Antibody mutations against a Streptomyces transposase family protein

The surface this antibody covers consists of a short helix, the loop leading into it, and nearby strands with a turn between them. It offers a mix of acidic, basic and aromatic side chains, and belongs to a Streptomyces transposase family protein, possibly a single domain of it.

Target sequence: MQDIDWPEDVLYRFLTIVGATVDITYLPDDSYRAHCTGCDSEVNPEHATDYDLNQRVKPWAQKHSETCRALRLPHHS

Starting antibody, heavy and light variable domains: VH: QVQLQQWGAGLLKPSETLSLTCAVYGGSEGKNDGSWIRQPPGKGLEWIGEITHSGITNYNPSLKSRVTISVDTSKNQFSLKLSSVTAADTAVYYCAREFDFRSIRVLTNWGQGTLVTVSS VL: DVVMTQSPLSLPVTPGEPASISCRSSQSLVSRNGRNHLDWYLQKPGQSPQLLIYLASDRFSGVPDRFSGSGSGTDFTLKISRVEAEDVGVYYCMQLHHSPLTFGQGTKVEIK

Computed backbone of the complex, before any changes:
Amino acid sequence: MQDIDWPEDVLYRFLTIVGATVDITYLPDDSYRAHCTGCDSEVNPEHATDYDLNQRVKPWAQKHSETCRALRLPHHS
Amino acid sequence: QVQLQQWGAGLLKPSETLSLTCAVYGGSEGKNDGSWIRQPPGKGLEWIGEITHSGITNYNPSLKSRVTISVDTSKNQFSLKLSSVTAADTAVYYCAREFDFRSIRVLTNWGQGTLVTVSS
Amino acid sequence: DVVMTQSPLSLPVTPGEPASISCRSSQSLVSRNGRNHLDWYLQKPGQSPQLLIYLASDRFSGVPDRFSGSGSGTDFTLKISRVEAEDVGVYYCMQLHHSPLTFGQGTKVEIK
């Protein structure tokens, strides 16, 4: 499935109810970050184990995607 | 040096709630995450769960329905409640400090342990 | 749950001789940055566990250099180059990569 236009560094993507995304990336400081493209909320625990990803970062992203209604104006060039 | 002191009732009847408190002395203010671990007499160690200094909890799924871990950051304390105890919950209970060290979870310091006996 | 399997479970040793303890995990303990989230603890008789080794091979502050850890992925080893009387107790490996956090069943080290 190569038709999905994901940013290269995004590992997981959740869709909000208004069509923004919550993106999970792995950062150079050895941490995971979830970031909502609609409202710019984020969570970034300092630990980068599968425990932290699956017990902290993904659950936040899932819960946020179920409730966030914020949408930023998209840019096209 | 970091030291942990723990306290709470050591003798319970079945169906009661176990309640223990752990205080952390000498650690970095506001950055002490905590864990609870138990050891039945003569047996190995079982992780019960953890709490971050910001209040985020994670519990062993085998105990999750009965466990509550809480933190009081103003006192540098965290606590364990285990509801509906049975004789199988008889163990030495330890608190431990998790050291926040750049993507490392390490249980650097452990309390002295509290034997909790649940009568049969 | 990730199962941590230690061997041997009982290890009688003569003071001054080396000792080796194996720990195997049912899943890899390597994070994305290549670090192995495996710790070793010693529980001396009548005491709480104390940290010896973290990240598979890093000695905790104050731990004598006769203790060394090695291994990666699923296979790990703790070595004591020359056992002293104060080293008796139960050694536990612990994985910190997967939920729930889990311990090996312990290796009891005794003199003789």

Residues are numbered sequentially along each chain, without a standard antibody scheme. Each trial mutates the parent sequence, meaning the best design so far, and is compared with it. Every structure and verdict on binding here is predicted, and none is measured.

1. What happens with heavy Arg102Lys + light Arg32Leu + light Ser99Tyr? Heavy Arg102 grazes target Glu46, light Arg32 lies against target Leu11, Tyr26 and Tyr32, and light Ser99 meets target Tyr51 and Gln55. The variant ranks lower and is dropped. The model cannot place it reliably, so its contacts are unknown. Leucine may be too short to span the patch that arginine covers.

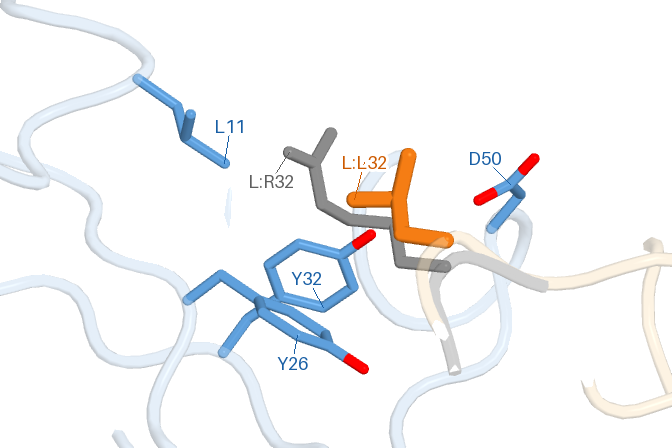
Light Arg32Leu near target Leu11, Tyr26, Tyr32 and Asp50, with the old side chain gray, the new one orange and the target blue. The close-ups each come from a single predicted structure, whose polar contacts are dashed; the text follows the consensus of the predictions, so the two can differ.

2. How does heavy His53Tyr + heavy Ser54Asp + light His97Leu fare? Neither heavy residue has a lasting contact, while light His97 rests on target Thr49 and Asp50 and forms a backbone hydrogen bond with Tyr51. The predicted effect is negative, and no dependable pose emerges. Leucine may suit these polar neighbours poorly, or the added aspartate may be unwelcome near an acidic target.

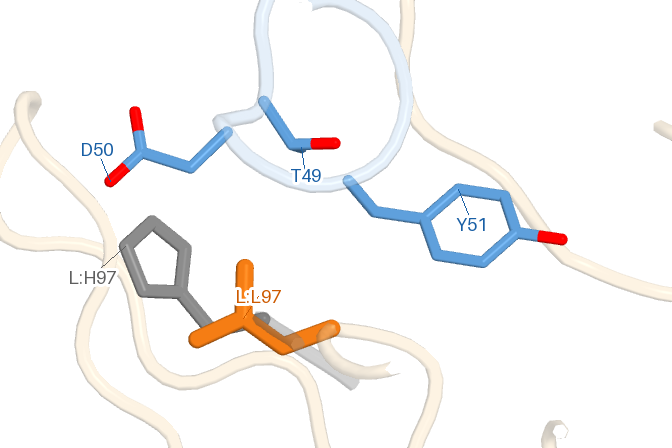
Light His97Leu beside target Thr49, Asp50 and Tyr51.

3. What about heavy Thr52Asp + heavy Asp100Thr + heavy Ile104Ala + light Arg32Trp? Heavy Thr52 and Ile104 brush target Arg56 and His47 respectively, heavy Asp100 sits near the like-charged target Glu46, and light Arg32 covers the strand patch. By the model, this design is less likely to bind. Its placement is uncertain, but rigid tryptophan may fit the patch less well than flexible arginine.

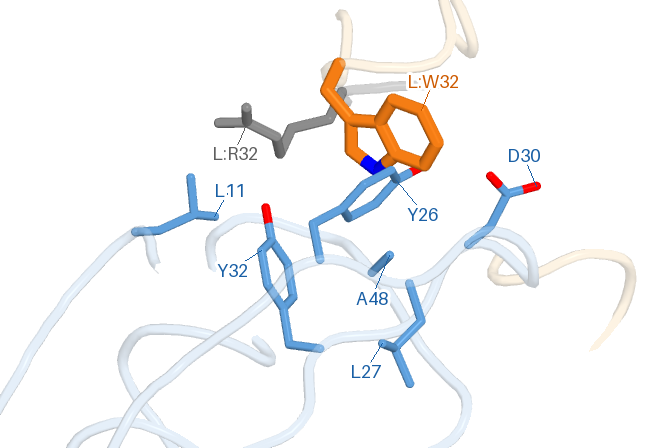
Light Arg32Trp, overlaid on the parent pose, near target Leu11, Tyr26, Asp30 and Tyr32.

4. Does heavy Lys31His + light Asn33Asp + light His98Glu change the picture? Heavy Lys31 has no regular partner, light Asn33 hydrogen-bonds to target Asp30, and light His98 skims target Asp50 and Tyr51. It ranks lower, again without a trustworthy pose. Repulsion is a plausible cause, since both light mutations put an acid beside a target aspartate.

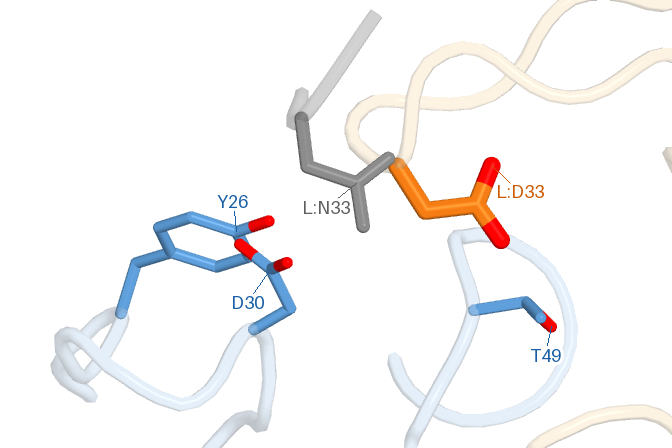
Light Asn33Asp with target Tyr26, Asp30 and Thr49.

5. Where does heavy Asn58Ile + heavy Arg105Val + light Leu96Thr + light Ser99Gln land? Heavy Asn58 hydrogen-bonds to target Tyr51, which heavy Arg105 and light Ser99 also touch. Arg105 makes a salt bridge with target Asp52, and light Leu96 grazes target Thr49. The predicted effect is negative, so the starting design remains the parent sequence. No pose is reliable, though valine cannot keep the salt bridge, which may contribute.

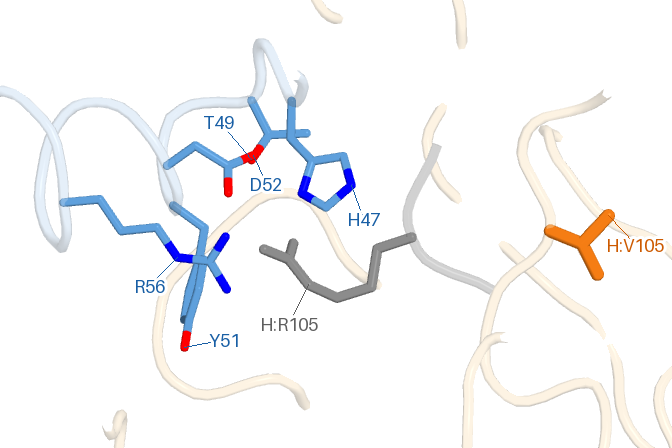
Heavy Arg105Val, overlaid on the parent pose, near target His47, Tyr51, Asp52 and Arg56.

6. What follows from heavy Asn58Phe + light His37Tyr + light Leu101Trp? Heavy Asn58 and light Leu101 both contact target Tyr51, and light His37 sits on target Thr49. The variant ranks higher and becomes the parent sequence. Heavy Phe58 trades the Tyr51 hydrogen bond for packing against target Gln55 and Arg56, while light Tyr37 and Trp101 keep their predecessors' partners. Heavy Arg105 leaves Tyr51 and joins heavy Asp100 at target His47, and light Asn33 reaches target Ala48. Larger rings probably fill the interface better, although no single one can be credited.

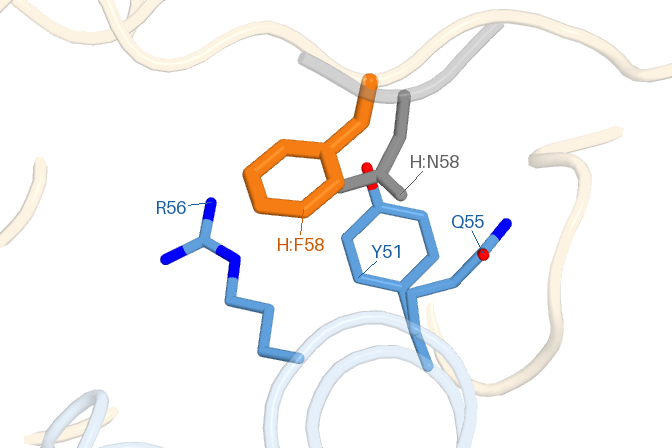
Heavy Asn58Phe beside target Tyr51, Gln55 and Arg56.

7. How does the model judge heavy Phe58Trp + heavy Asp100Glu + heavy Ser103Arg + heavy Ile104His? Phe58 lies on target Gln55 and Arg56, Asp100 hydrogen-bonds to target His47, and Ser103 and Ile104 only brush that histidine's loop. It finds the variant less likely to bind. Trp58 packs on target Tyr51 and Arg56, Glu100 keeps the His47 bond, and Arg103 gains a salt bridge with target Asp29. His104 makes no lasting contact, and light Asn33 loses target Ala48. These contacts do not clearly explain the decline.

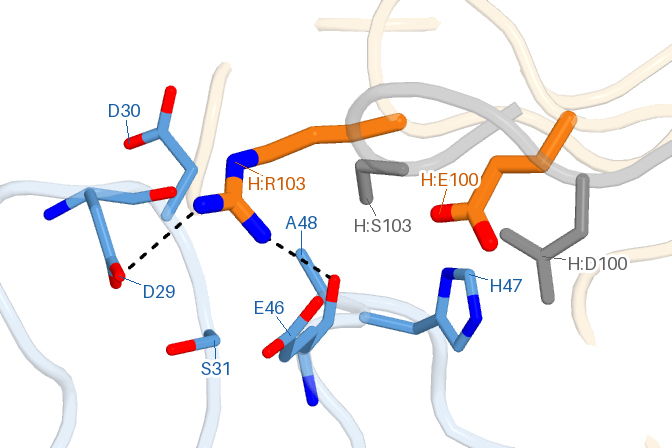
Heavy Ser103Arg and Asp100Glu near target Asp29, Glu46 and His47.

8. What does heavy Glu50Gln + light His97Tyr do? Heavy Glu50 hydrogen-bonds to target Tyr51 and forms a salt bridge with target Arg56, while light His97 bonds to the backbone of target Asp50 and Tyr51. The design ranks lower. Heavy Gln50 hydrogen-bonds to both partners but has no charge, and light Tyr97 keeps only the backbone-to-backbone bonds and packing. Light CDR1 gains hydrogen bonds, while contacts with target His47 and Leu11 are lost. The missing salt bridge is a likely cost.

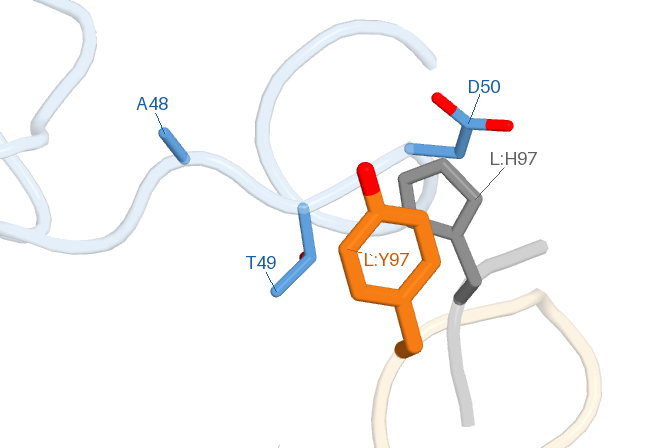
Light His97Tyr beside target Ala48, Thr49 and Asp50.

9. And heavy Glu50Val + light Leu96Gly? Heavy Glu50 engages target Tyr51 and Arg56, both of them on the helix, whereas light Leu96 only skims target Thr49 and Tyr51. The predicted effect is strongly negative, and the model settles on no pose. Valine can supply neither the hydrogen bond nor the charge, and glycine may also loosen light CDR3.

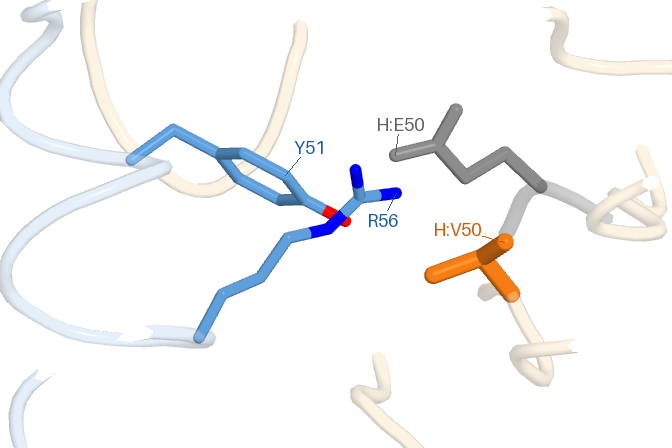
Heavy Glu50Val with target Tyr51 and Arg56.

10. What comes of heavy Thr52Ile + light Ser31Arg + light Tyr37Arg? Heavy Thr52 grazes target Arg56, light Ser31 grazes target Ala48 and Thr49, and light Tyr37 rests on Thr49. This design is much less likely to bind, by the model. With no credible pose, one can only infer that two long, charged side chains may crowd the target loop.

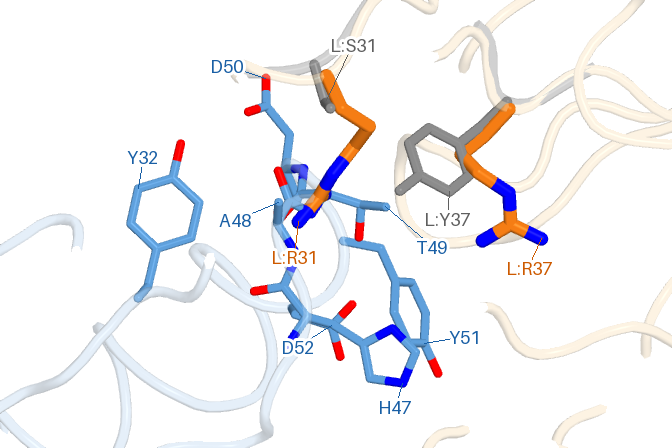
Light Ser31Arg and Tyr37Arg, overlaid on the parent pose, near target His47, Ala48, Thr49 and Asp50.

11. How does light Ser31Ala + light His97Asn compare? Ser31 has only a glancing contact with target Ala48 and Thr49, while His97 packs on target Thr49 and Asp50 and bonds to the helix backbone. The predicted effect is positive, and both mutations enter the parent sequence. Ala31 now packs on Thr49, and Asn97 gives up that contact but keeps the backbone bonds. New hydrogen bonds link heavy Arg102 to target His47 and light Arg32 to target Ala48, suggesting that smaller side chains let the loops settle closer.

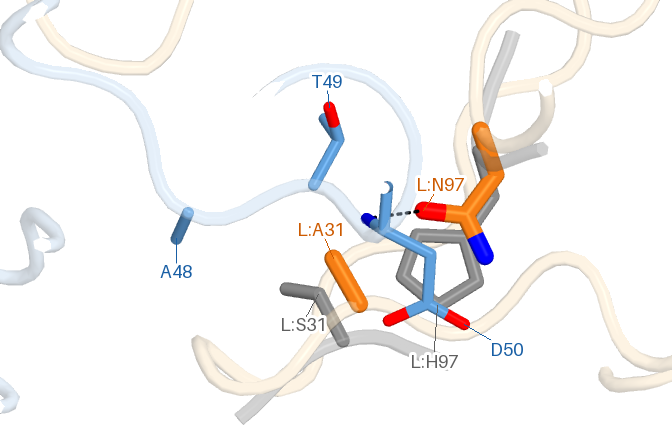
Light His97Asn and Ser31Ala beside target Ala48, Thr49 and Asp50.

12. What is the result of heavy Glu50Pro + heavy Arg105Gly + light Arg32Lys? Heavy Glu50 and Arg105 form salt bridges with target Arg56 and Asp52 respectively, and light Arg32 covers target Leu11, Tyr26 and Tyr32. The variant ranks far lower, and its pose shifts. Heavy Pro50 scarcely reaches target Tyr51, heavy Gly105 has no steady partner, and light Lys32 misses Leu11. Heavy Glu98 takes over the pairing with Arg56, but apparently cannot offset the loss of both original bridges.

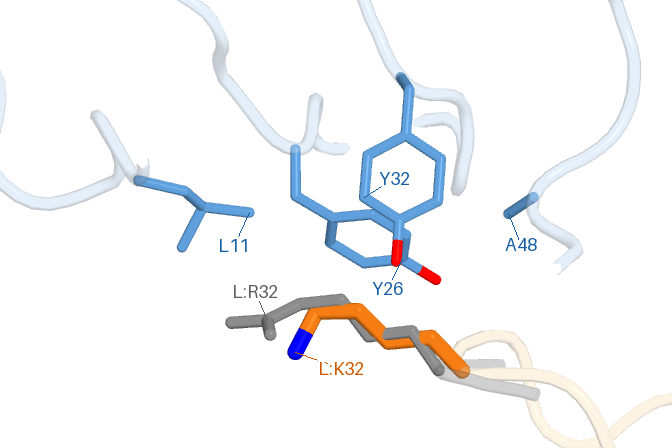
Light Arg32Lys near target Leu11, Tyr26, Tyr32 and Ala48.

13. What happens with heavy Phe99Glu + heavy Ser103Lys + heavy Val106Leu + light Asn36Ser? Of these, only heavy Ser103 touches the target, faintly, at His47. By the model, the variant is more likely to bind, and all four mutations are carried forward. Heavy Lys103 forms a salt bridge with target Asp29 and hydrogen-bonds to its backbone and to His47, while the other three stay out of contact. Light Asn97 adds a bond to target Asp50, though heavy Asp100, heavy Arg102 and light Ala31 each lose a contact. Lysine plausibly helps, but arginine reached Asp29 in trial 7 with no overall gain, so the bridge alone is no guarantee.

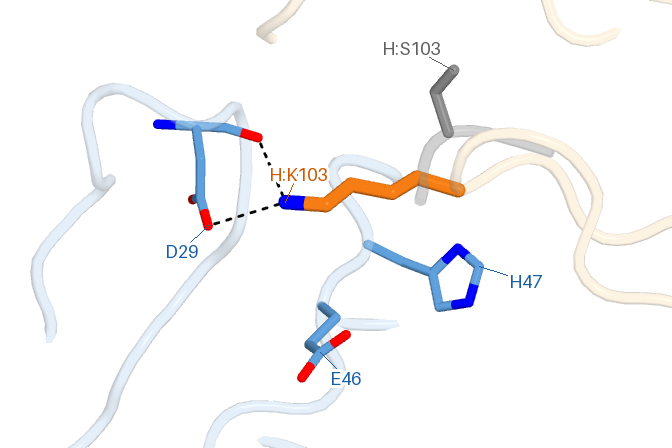
Heavy Ser103Lys with target Asp29, Glu46 and His47.

14. Where does heavy Glu50Ser + light Asn33Leu + light Asn97Pro leave the design? Heavy Glu50 holds target Tyr51 and Arg56, light Asn33 contacts target Tyr26, Asp30 and Ala48, and light Asn97 bonds to target Asp50 and Tyr51. It ranks far lower, with no dependable placement. Serine cannot form the salt bridge, and proline lacks both asparagine's amide and a backbone NH, so two polar anchors probably suffer together.

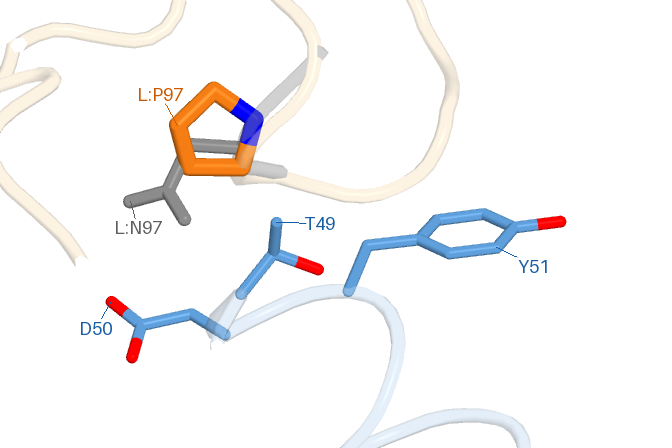
Light Asn97Pro, overlaid on the parent pose, beside target Thr49, Asp50 and Tyr51.

15. What about heavy Asp100Ser + heavy Ile104His + heavy Arg105Lys? Asp100 and Ile104 brush target His47, while Arg105 packs on it and pairs with target Asp52. The predicted effect is negative. Ser100 gains a hydrogen bond to His47 and His104 still only grazes it, while heavy Lys103 loses its bond there. Lys105 stays near the like-charged target Arg56 but no longer bridges to Asp52, suggesting that arginine's reach matters as well as its charge.

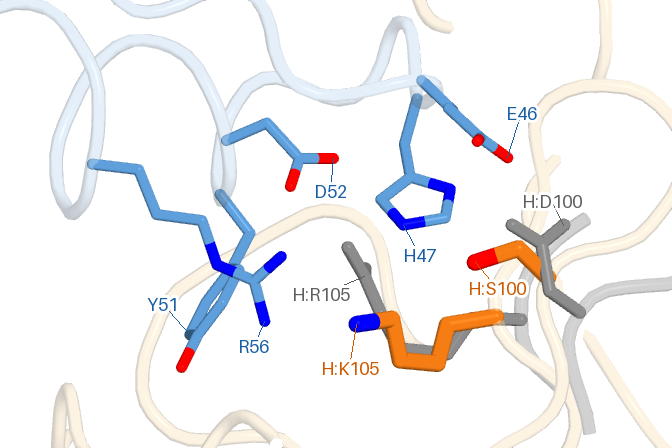
Heavy Arg105Lys and Asp100Ser near target His47, Asp52 and Arg56.

16. How does heavy Phe58Trp + light Tyr37Phe + light Asn97Lys + light Ser99Val fare? Heavy Phe58 covers target Gln55 and Arg56. In the light chain, Tyr37 meets target Thr49, Asn97 bonds to target Asp50, and Ser99 touches target Tyr51 and Gln55. The model finds it much less likely to bind and cannot place it firmly. Three larger side chains may crowd the helix, even though lysine's charge complements Asp50.

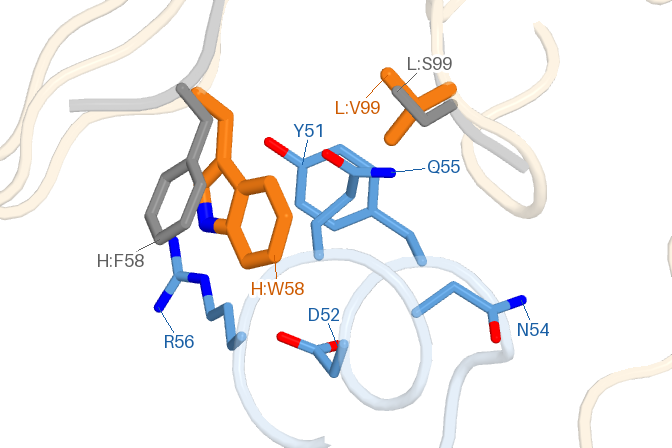
Heavy Phe58Trp and light Ser99Val, overlaid on the parent pose, near target Tyr51, Gln55 and Arg56.

17. What does heavy Phe58Asn + heavy Ile104Val + light Ser36Asn do? Heavy Phe58 lies against target Gln55 and Arg56, heavy Ile104 skims target His47, and light Ser36 has no regular partner. The ranking is essentially unchanged, and the parent sequence stays. Heavy Asn58 returns to target Tyr51, while the other two positions remain peripheral. The phenylalanine therefore seems dispensable here, hinting that the light mutations mattered more in trial 6.

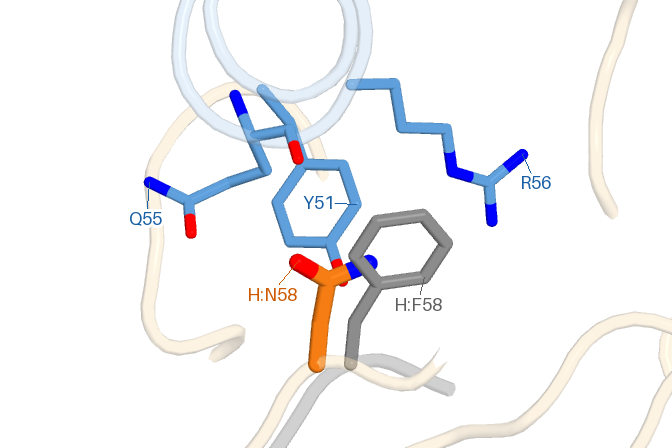
Heavy Phe58Asn beside target Tyr51, Gln55 and Arg56.

The best design is the one from trial 13, which also carries the mutations of trials 6 and 11. It ranks far higher than the start, with moderate confidence in its predicted interface.

Final sequence: VH: QVQLQQWGAGLLKPSETLSLTCAVYGGSEGKNDGSWIRQPPGKGLEWIGEITHSGITFYNPSLKSRVTISVDTSKNQFSLKLSSVTAADTAVYYCAREEDFRKIRLLTNWGQGTLVTVSS VL: DVVMTQSPLSLPVTPGEPASISCRSSQSLVARNGRSYLDWYLQKPGQSPQLLIYLASDRFSGVPDRFSGSGSGTDFTLKISRVEAEDVGVYYCMQLNHSPWTFGQGTKVEIK

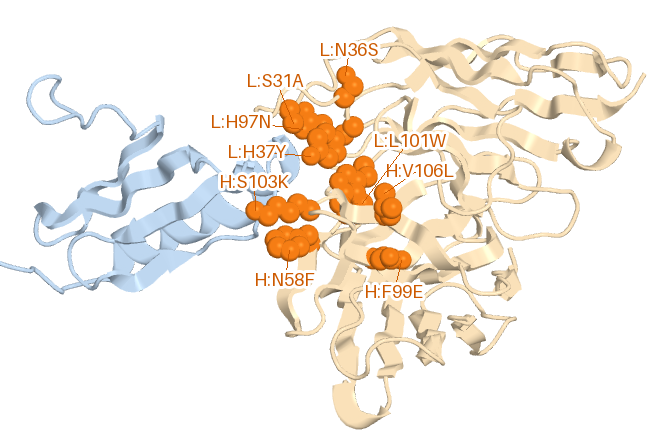
The final complex, with the target pale blue, the antibody pale orange and side chains that differ from the start as orange spheres.

What does this target want from a binder? The predictions favor enclosing target Tyr51 with heavy Trp47, heavy Glu50, light Ser99 and light Trp101, and matching the charges around it: heavy Glu50 for target Arg56, heavy Arg105 for target Asp52 and, less certainly, heavy Lys103 for target Asp29. In the light chain, they favor a compact amide at 97 for target Asp50, small residues at 31 and 99, tyrosine at 37 against target Thr49, asparagine at 33 beside target Asp30, and arginine at 32 across target Leu11, Tyr26 and Tyr32. Heavy 58 appears to accept phenylalanine or asparagine.

The predictions argue against removing the charge at heavy 50, shortening heavy Arg105, placing acids beside target Asp30 or Asp50, and adding bulk at light 31, 97 or 99. Because every trial combines mutations, these preferences are inferred from patterns across trials, and none is established for a single position.